The target is the tyrosine specific protein phosphatases domain-containing protein from Lotharella globosa.

Target sequence: MLTVWHRPKTQHIFHLKESGVTMLITCQADREHAQAVGKECKRLGLKWVHVPLGGANLNRLKNREDMAKVITGLDQAYHLLKDGKEKALLHCAAGIHRTGICTYTLLRCSGEAKTRGEAMECIKAIRLHTHDGVRDWRINLAEEILIPLLSEKLSIDAPKQELVEIKDRKILAKLKSLERRGRAMPPSRK

Starting minibinder: MLKKKTKKTKRDKYFEAFQKFMQKVDKESKKRKKKGKRPFTDKEMDDFIWKKTKKYFKKLKKK

A model of the two together, with the target as the first chain:
């Protein structure tokens, strides 16, 4: 079972445990002090998974090592959620952008949602604000970047890629800028 | 993978109740727009959420 929310304050993590939470998935970078959540989870006997995303515009991940840490985190979350025994809270700062793309990626790669439409309906049922706020352009990035990489890590066939046309001129200009900065991933090191 | 139907555990019920509570808090935050009030800033929203969450946790302890 998976739900999504705002980043908990450290003092509230014990109460999350009392509310039936067994695992937290933190989709924040180390510079956002994500490890403080992990430290408290360890102290309380909660499982903790770190997906070190500094933002939902994925092209800011400029090297393979940073992306590999993100994919490792998603792989860990996938395997812990697989048997349905965990009660997970997945969060970033506001539980919208990074939370939305990570939840979408897990739903699609796990087969819980066979299509983009099914995955978005799952997210809507979990949290309407996350569904409304993540926006199609970020889900397209999850389709283009996260899902292929996680599917490779899991040794599964990637689900059929489903992109939505983006018509907003301001967003299109933003995507062109992001594409130029992230067009070339560094080659794999041997 | 389809699993056999099983009875909900006490933990399952607590988690589902918490999820419903979170959805209620989101719905309450949206009432500001219907009343013509400005939207919360990020800090105000976070404070609102955790004020409501603390109240929820206190009610759980009384049970």
């Amino acid at each position: 079972m998976l739900t999504v929310w705002h980043r908990p304050k450290t003092q509230h993590i014990f109460h999350l445990k009392e509310s039936g939470v067994t695992m937290l998935i933190t989709c924040q970078a180390d510079r956002e002090h994500a490890q403080a959540v992990g430290k408290e989870c360890k102290r309380l006997g909660l499982k903790w998974v770190h997906v070190p995303l500094g933002g939902a515009n994925l092209n800011r991940l400029k090297n393979r090592e940073d992306m590999a840490k993100v994919i490792t985190g998603l792989d860990q979350a996938y395997h812990l959620l697989k048997d349905g025994k965990e009660k997970a809270l997945l969060h970033c700062a506001a539980g919208i952008h990074r939370t939305g793309i990570c939840t979408y990626t897990l739903l699609r790669c796990s087969g819980e949602a066979k299509t983009r439409g099914e995955a978005m309906e799952c997210i809507k049922a979990i949290r309407l604000h996350t569904h409304d706020g993540v926006r199609d352009w970020r889900i397209n990035l999850a389709e283009e970047i996260l899902i292929p990489l996680l599917s490779e890590k899991l040794s599964i066939d990637a689900p059929k890629q489903e992109l939505v046309e983006i018509k907003d001129r301001k967003i299109l200009a933003k995507l062109k800028s992001l594409e130029r900065r992230g067009r070339a991933m560094p080659p794999s090191r041997k | 993978m389809l699993k056999k139907k099983t009875k909900k555990t006490k933990r399952d019920k607590y988690f589902e109740a918490f999820q419903k509570f979170m959805q209620k808090v989101d719905k309450e935050s949206k009432k500001r727009k219907k009343k013509g009030k400005r939207p919360f800033t990020d800090k105000e929203m976070d404070d609102f959420i955790w004020k409501k969450t603390k109240k929820y946790f206190k009610k759980l302890k009384k049970k």

All structures and binding outcomes here are computed predictions, not measurements.

## Design 1: F15→Y

F15→Y likely leaves complex formation about as favorable as before. In binder helix 1, F15 rests against target M1, T3, V21, K87 and A88. Tyrosine preserves that packing and adds hydrogen bonds to the target backbone at M1, T3 and A88, without evident benefit. The parent sequence, meaning the best design so far, stays unchanged.

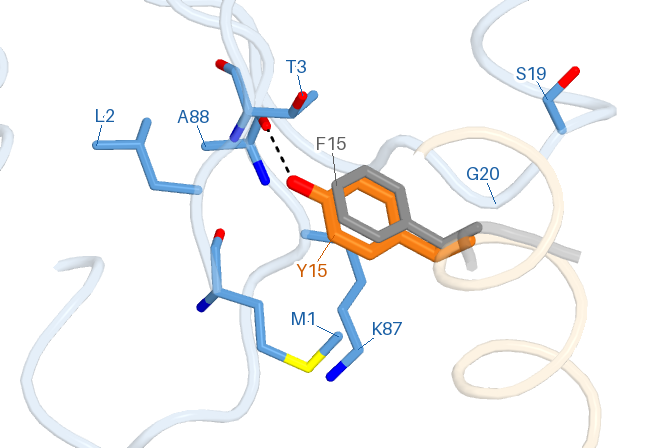
F15→Y near target M1, T3, K87 and A88, with the old side chain gray, the new one orange and target residues blue. In every panel, a dashed line is a polar contact in that particular model; the text goes by what most predictions agree on, which may be fewer bonds.

## Design 2: F57→R and L60→I

On this prediction, F57→R with L60→I would make little difference to binding. In helix 2, position 57 trades packing against target H15 and L16 for a salt bridge with target E18, while position 60 loses a marginal contact with target S19. Gains and losses may cancel, and neither substitution is kept.

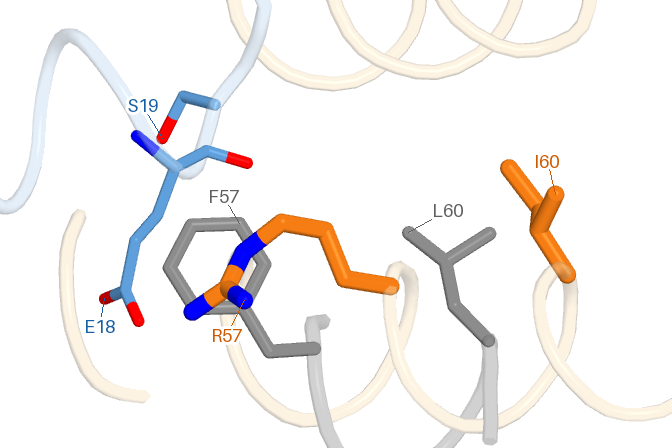
F57→R and L60→I beside target E18 and S19, with the old binder overlaid on the new pose.

## Design 3: F18→W and F57→M

The binder with F18→W and F57→M is predicted to fall far short of the parent sequence. The original rings flank target L16, with F18 also meeting target S19 and F57 target H15. The variant has no reliable placement. Tryptophan may be too bulky here, but the effects cannot be separated, and both substitutions are dropped.

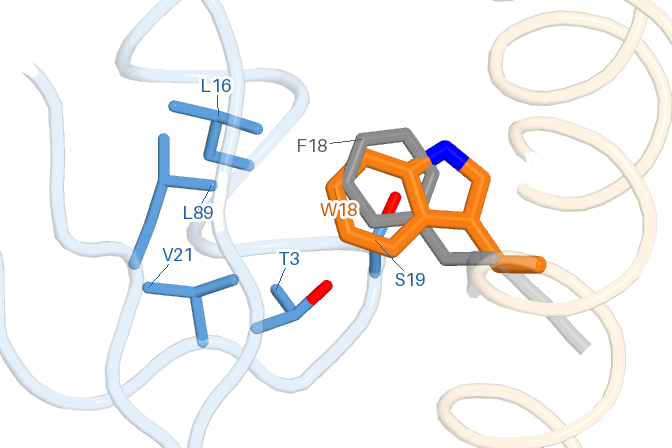
F18→W among target T3, L16, S19, V21 and L89.

## Design 4: K61→A

K61→A likely has little effect on complex formation. Shortening this side chain near the end of helix 2 removes its contact with target H15, which therefore seems dispensable. The parent sequence stands.

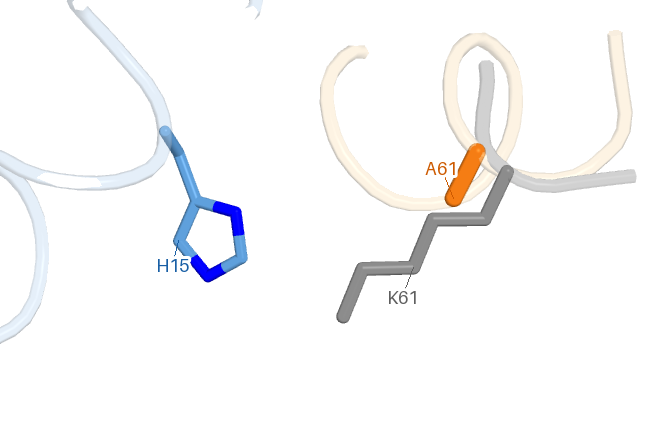
K61→A beside target H15.

## Design 5: F15→M

On this prediction, F15→M would make binding much weaker. The model no longer settles on a bound arrangement. Methionine is hydrophobic, but its flexible chain probably cannot replace a broad, flat ring against target M1, T3, V21 and K87. The binder retains F15.

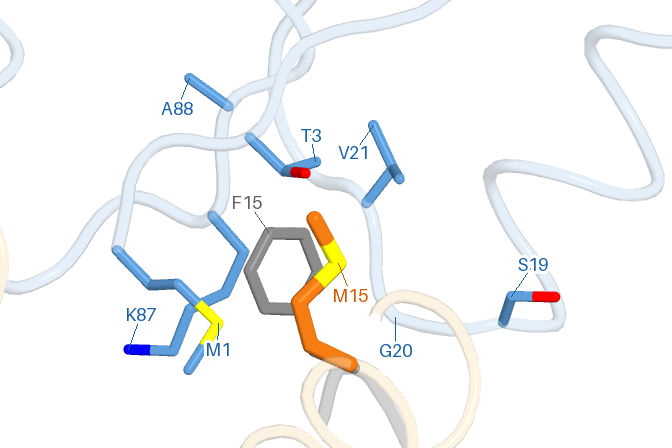
F15→M among target M1, T3, V21, K87 and A88.

## Design 6: D26→N and F57→Y

The binder with D26→N and F57→Y is expected to underperform the parent sequence by a wide margin. In helix 1, D26 lies against target W5 and forms a salt bridge with target R127, which neutral asparagine cannot reproduce. Tyrosine adds a hydroxyl to the ring beside target H15 and L16. The new contacts are uncertain and either change could be responsible, so neither is carried forward.

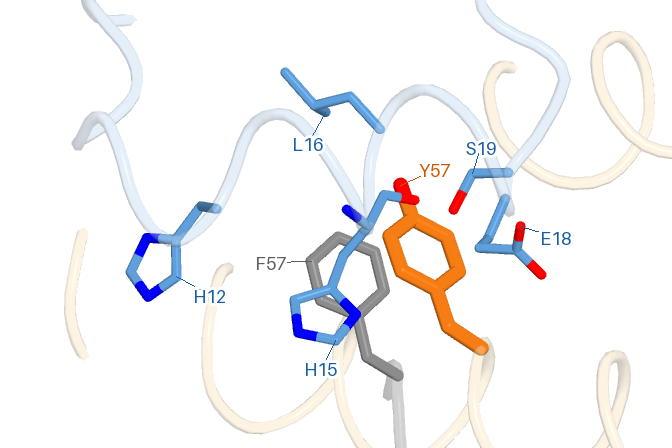
F57→Y near target H15 and L16, with the variant overlaid on the earlier pose.

## Design 7: D26→S and F57→Y

D26→S with F57→Y likely disfavors complex formation strongly. Serine also removes the charge facing target R127, and again no dependable pose emerges. Losing the salt bridge is a plausible cause, but this design and the previous one also share F57→Y. The pair is discarded.

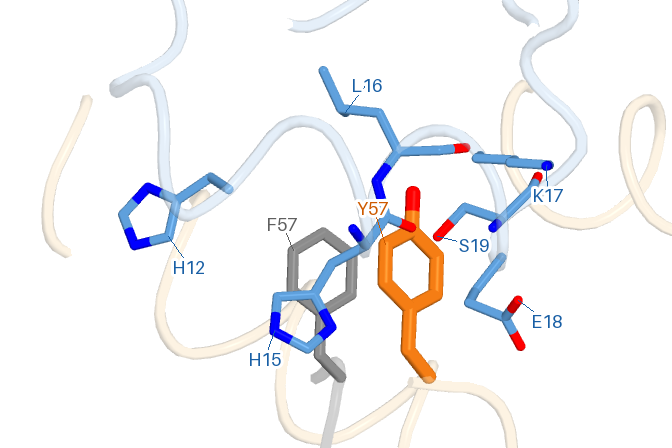
F57→Y near target H15, L16 and E18, with this variant placed on the earlier pose.

## Design 8: V25→D and Y56→N

On this prediction, V25→D with Y56→N would weaken binding greatly. Binder V25 offers a nonpolar surface to target W5, whereas binder Y56 only grazes target S19. A carboxylate against the tryptophan ring may be costly, although the paired changes and an unresolved pose leave that unproven. Neither is retained.

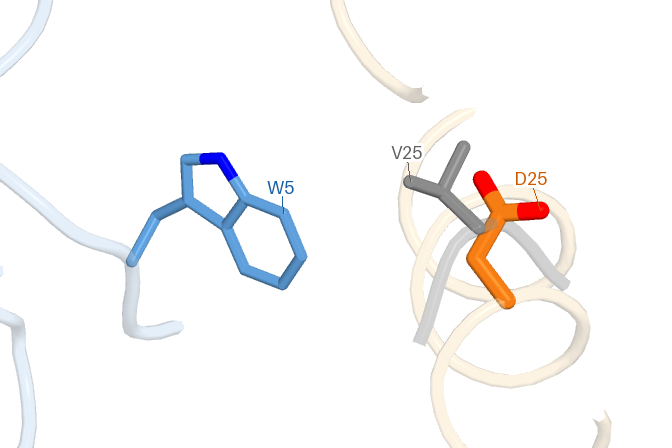
V25→D beside target W5.

## Design 9: W50→E

The binder with W50→E is predicted to underperform the parent sequence. From helix 2, W50 spreads across target W5, R7, P8 and H12. The variant cannot be positioned with confidence, but a smaller, charged glutamate presumably covers this patch poorly. Tryptophan stays.

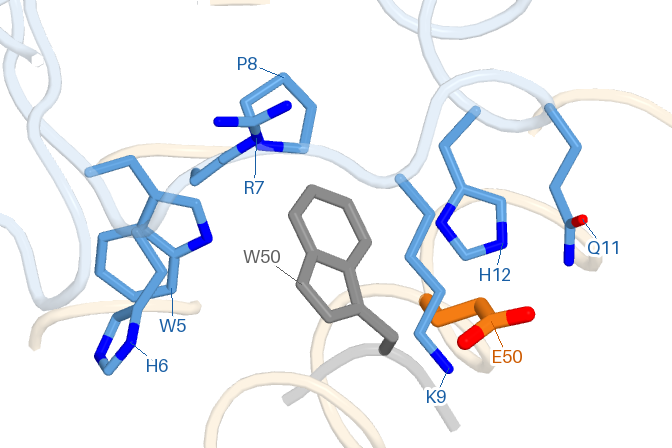
W50→E near target W5, R7, P8 and H12, with the variant superposed on the earlier pose.

## Design 10: R11→I and K61→F

R11→I with K61→F likely disfavors complex formation. Early in helix 1, R11 reaches target G20, T22 and K87, while branched isoleucine reaches only G20. Position 61 exchanges target H15 for a glancing contact with target E18, and binder V25 and W50 lose contact with target W5. The cost cannot be assigned to either substitution, and both are set aside.

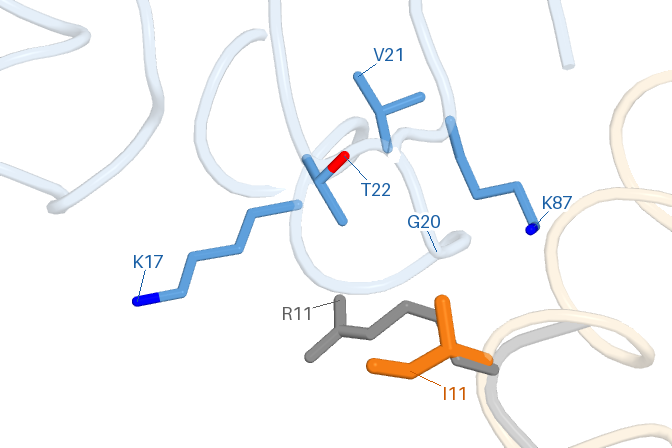
R11→I near target G20, T22 and K87.

## Design 11: M1→F

On this prediction, M1→F would make binding stronger. The binder's N-terminal methionine has no consistent partner, but phenylalanine nestles among target Y78, L81, K82, S110 and E112, with a backbone hydrogen bond to E112. The ring appears to anchor a loose end in an additional, partly hydrophobic site. Elsewhere, binder F18 gains target L89, while binder W50 loses target W5. This design becomes the parent sequence.

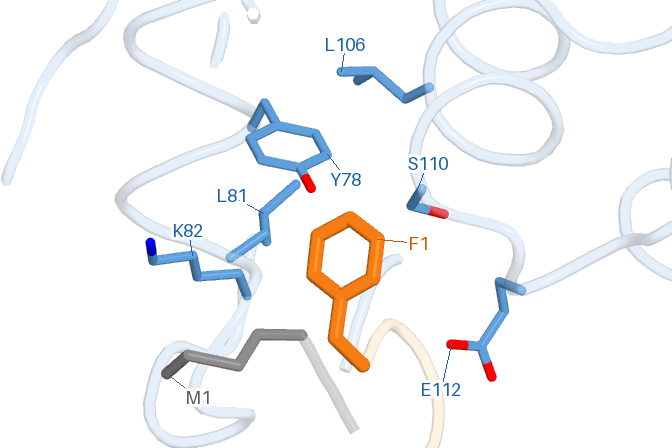
Binder M1→F among target Y78, L81, K82, S110 and E112, with the old binder overlaid on the new pose.

## Design 12: Y14→K

The binder with Y14→K is expected to bind less well than the parent sequence. In helix 1, Y14 skims target E18, S19 and G20, whereas lysine hydrogen-bonds to the backbone of E18. Meanwhile, binder F18, D42 and M45 lose target L89, H6 and W5, respectively. Other contacts form, so the cause is unclear. The substitution is not kept.

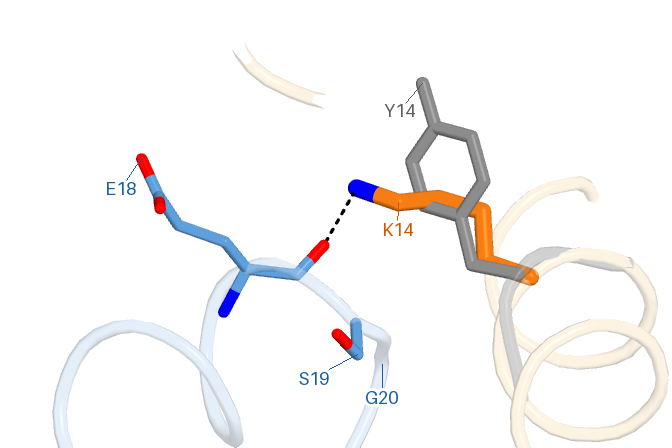
Y14→K beside target E18, S19 and G20.

## Design 13: R11→Q and T53→M

R11→Q with T53→M likely favors complex formation. Glutamine gives up target T22 but still reaches target G20 and K87, and it removes a positive charge near that lysine. In helix 2, the longer methionine settles against target S19, which threonine scarcely reaches. Reduced repulsion, fuller packing or both could explain the gain. Both substitutions join F1 in the parent sequence.

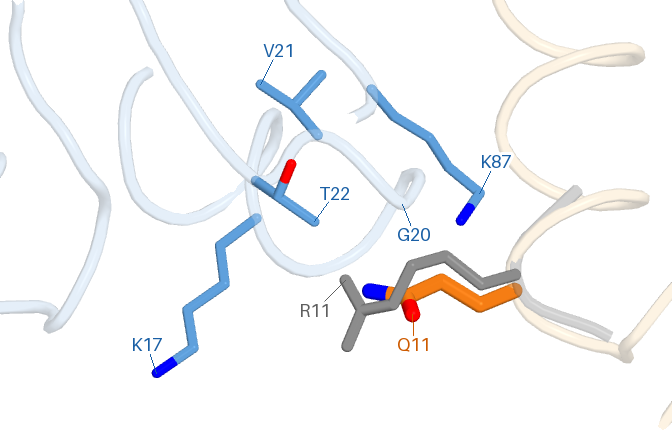
R11→Q near target G20, T22 and K87.

## Design 14: Y14→K and F57→L

On this prediction, Y14→K with F57→L would leave binding about the same. Lysine loosens the contact that binder Y14 now makes with target S19, while leucine preserves the current packing of position 57 against target E18. The earlier penalty of Y14→K may depend on the parent sequence or be offset by leucine. Neither substitution is adopted.

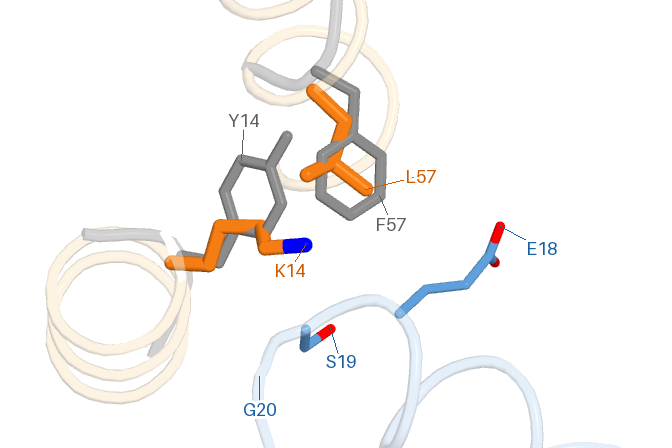
Y14→K and F57→L near target E18, S19 and G20.

## Design 15: F15→S

The binder with F15→S is predicted to trail far behind the parent sequence. No trustworthy pose is found, and small, polar serine probably leaves the surface around target M1, T3, V21 and K87 uncovered. Together with the tyrosine and methionine results, this suggests a need for an aromatic ring. The binder keeps F15.

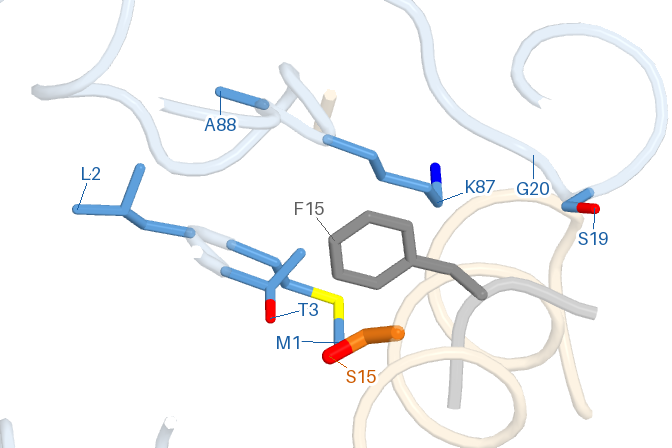
F15→S near target M1, T3, K87 and A88, with the variant overlaid on the earlier pose.

## Design 16: K4→P and D42→Q

K4→P with D42→Q likely promotes complex formation. In the binder's N-terminal loop, K4 has no lasting contact, whereas proline lies against target M1 and may stiffen the segment carrying binder F1. In helix 2, position 42 touches target H6 both before and after losing its charge. Their separate contributions are unknown, and both substitutions are kept.

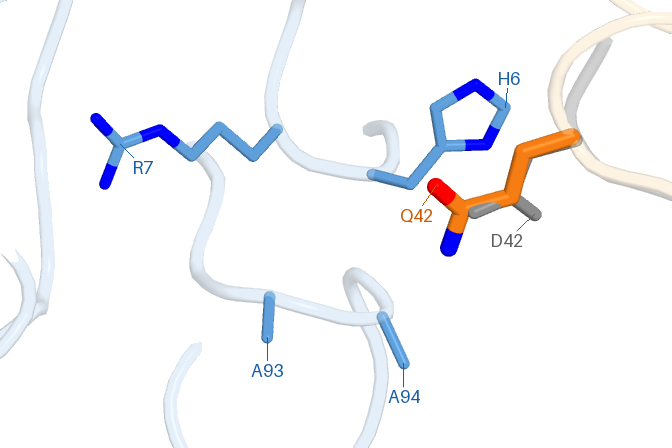
D42→Q near target H6, R7, A93 and A94.

## What the target wants from a binder

The best design overall is design 16, which combines M1→F, K4→P, R11→Q, D42→Q and T53→M. Its interface is modelled with confidence, and its predicted binding is far better than that of the starting minibinder.

Final sequence: FLKPKTKKTKQDKYFEAFQKFMQKVDKESKKRKKKGKRPFTQKEMDDFIWKKMKKYFKKLKKK

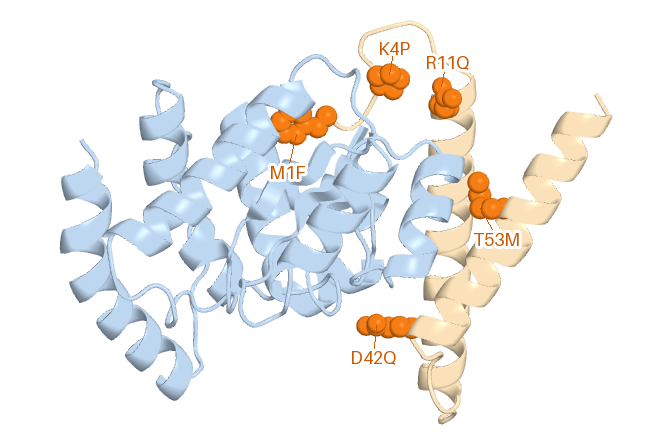
The final complex, with the target pale blue, the binder pale orange and side chains that differ from the start as orange spheres.

The predictions favor aromatic anchors at binder positions 1, 15 and 50. F1 occupies the site around target Y78 and L81, phenylalanine or tyrosine at 15 covers target M1, T3 and V21, and W50 ends up against target H12, H15 and L16.

Paired substitutions give more tentative support to keeping F18 against target L16, a nonpolar residue at 25 against target W5, and an acid at 26 facing target R127. They likewise favor glutamine at 11 with methionine at 53, and proline at 4 with glutamine at 42. Positions 57, 60 and 61 tolerate some change.

The predictions argue against losing the ring at 15 or placing glutamate at 50 and, less certainly, against enlarging 18, charging 25 or neutralizing 26. Extra hydrogen bonds alone do not ensure a computed gain, whereas every improved design adds packing while preserving the aromatic anchors.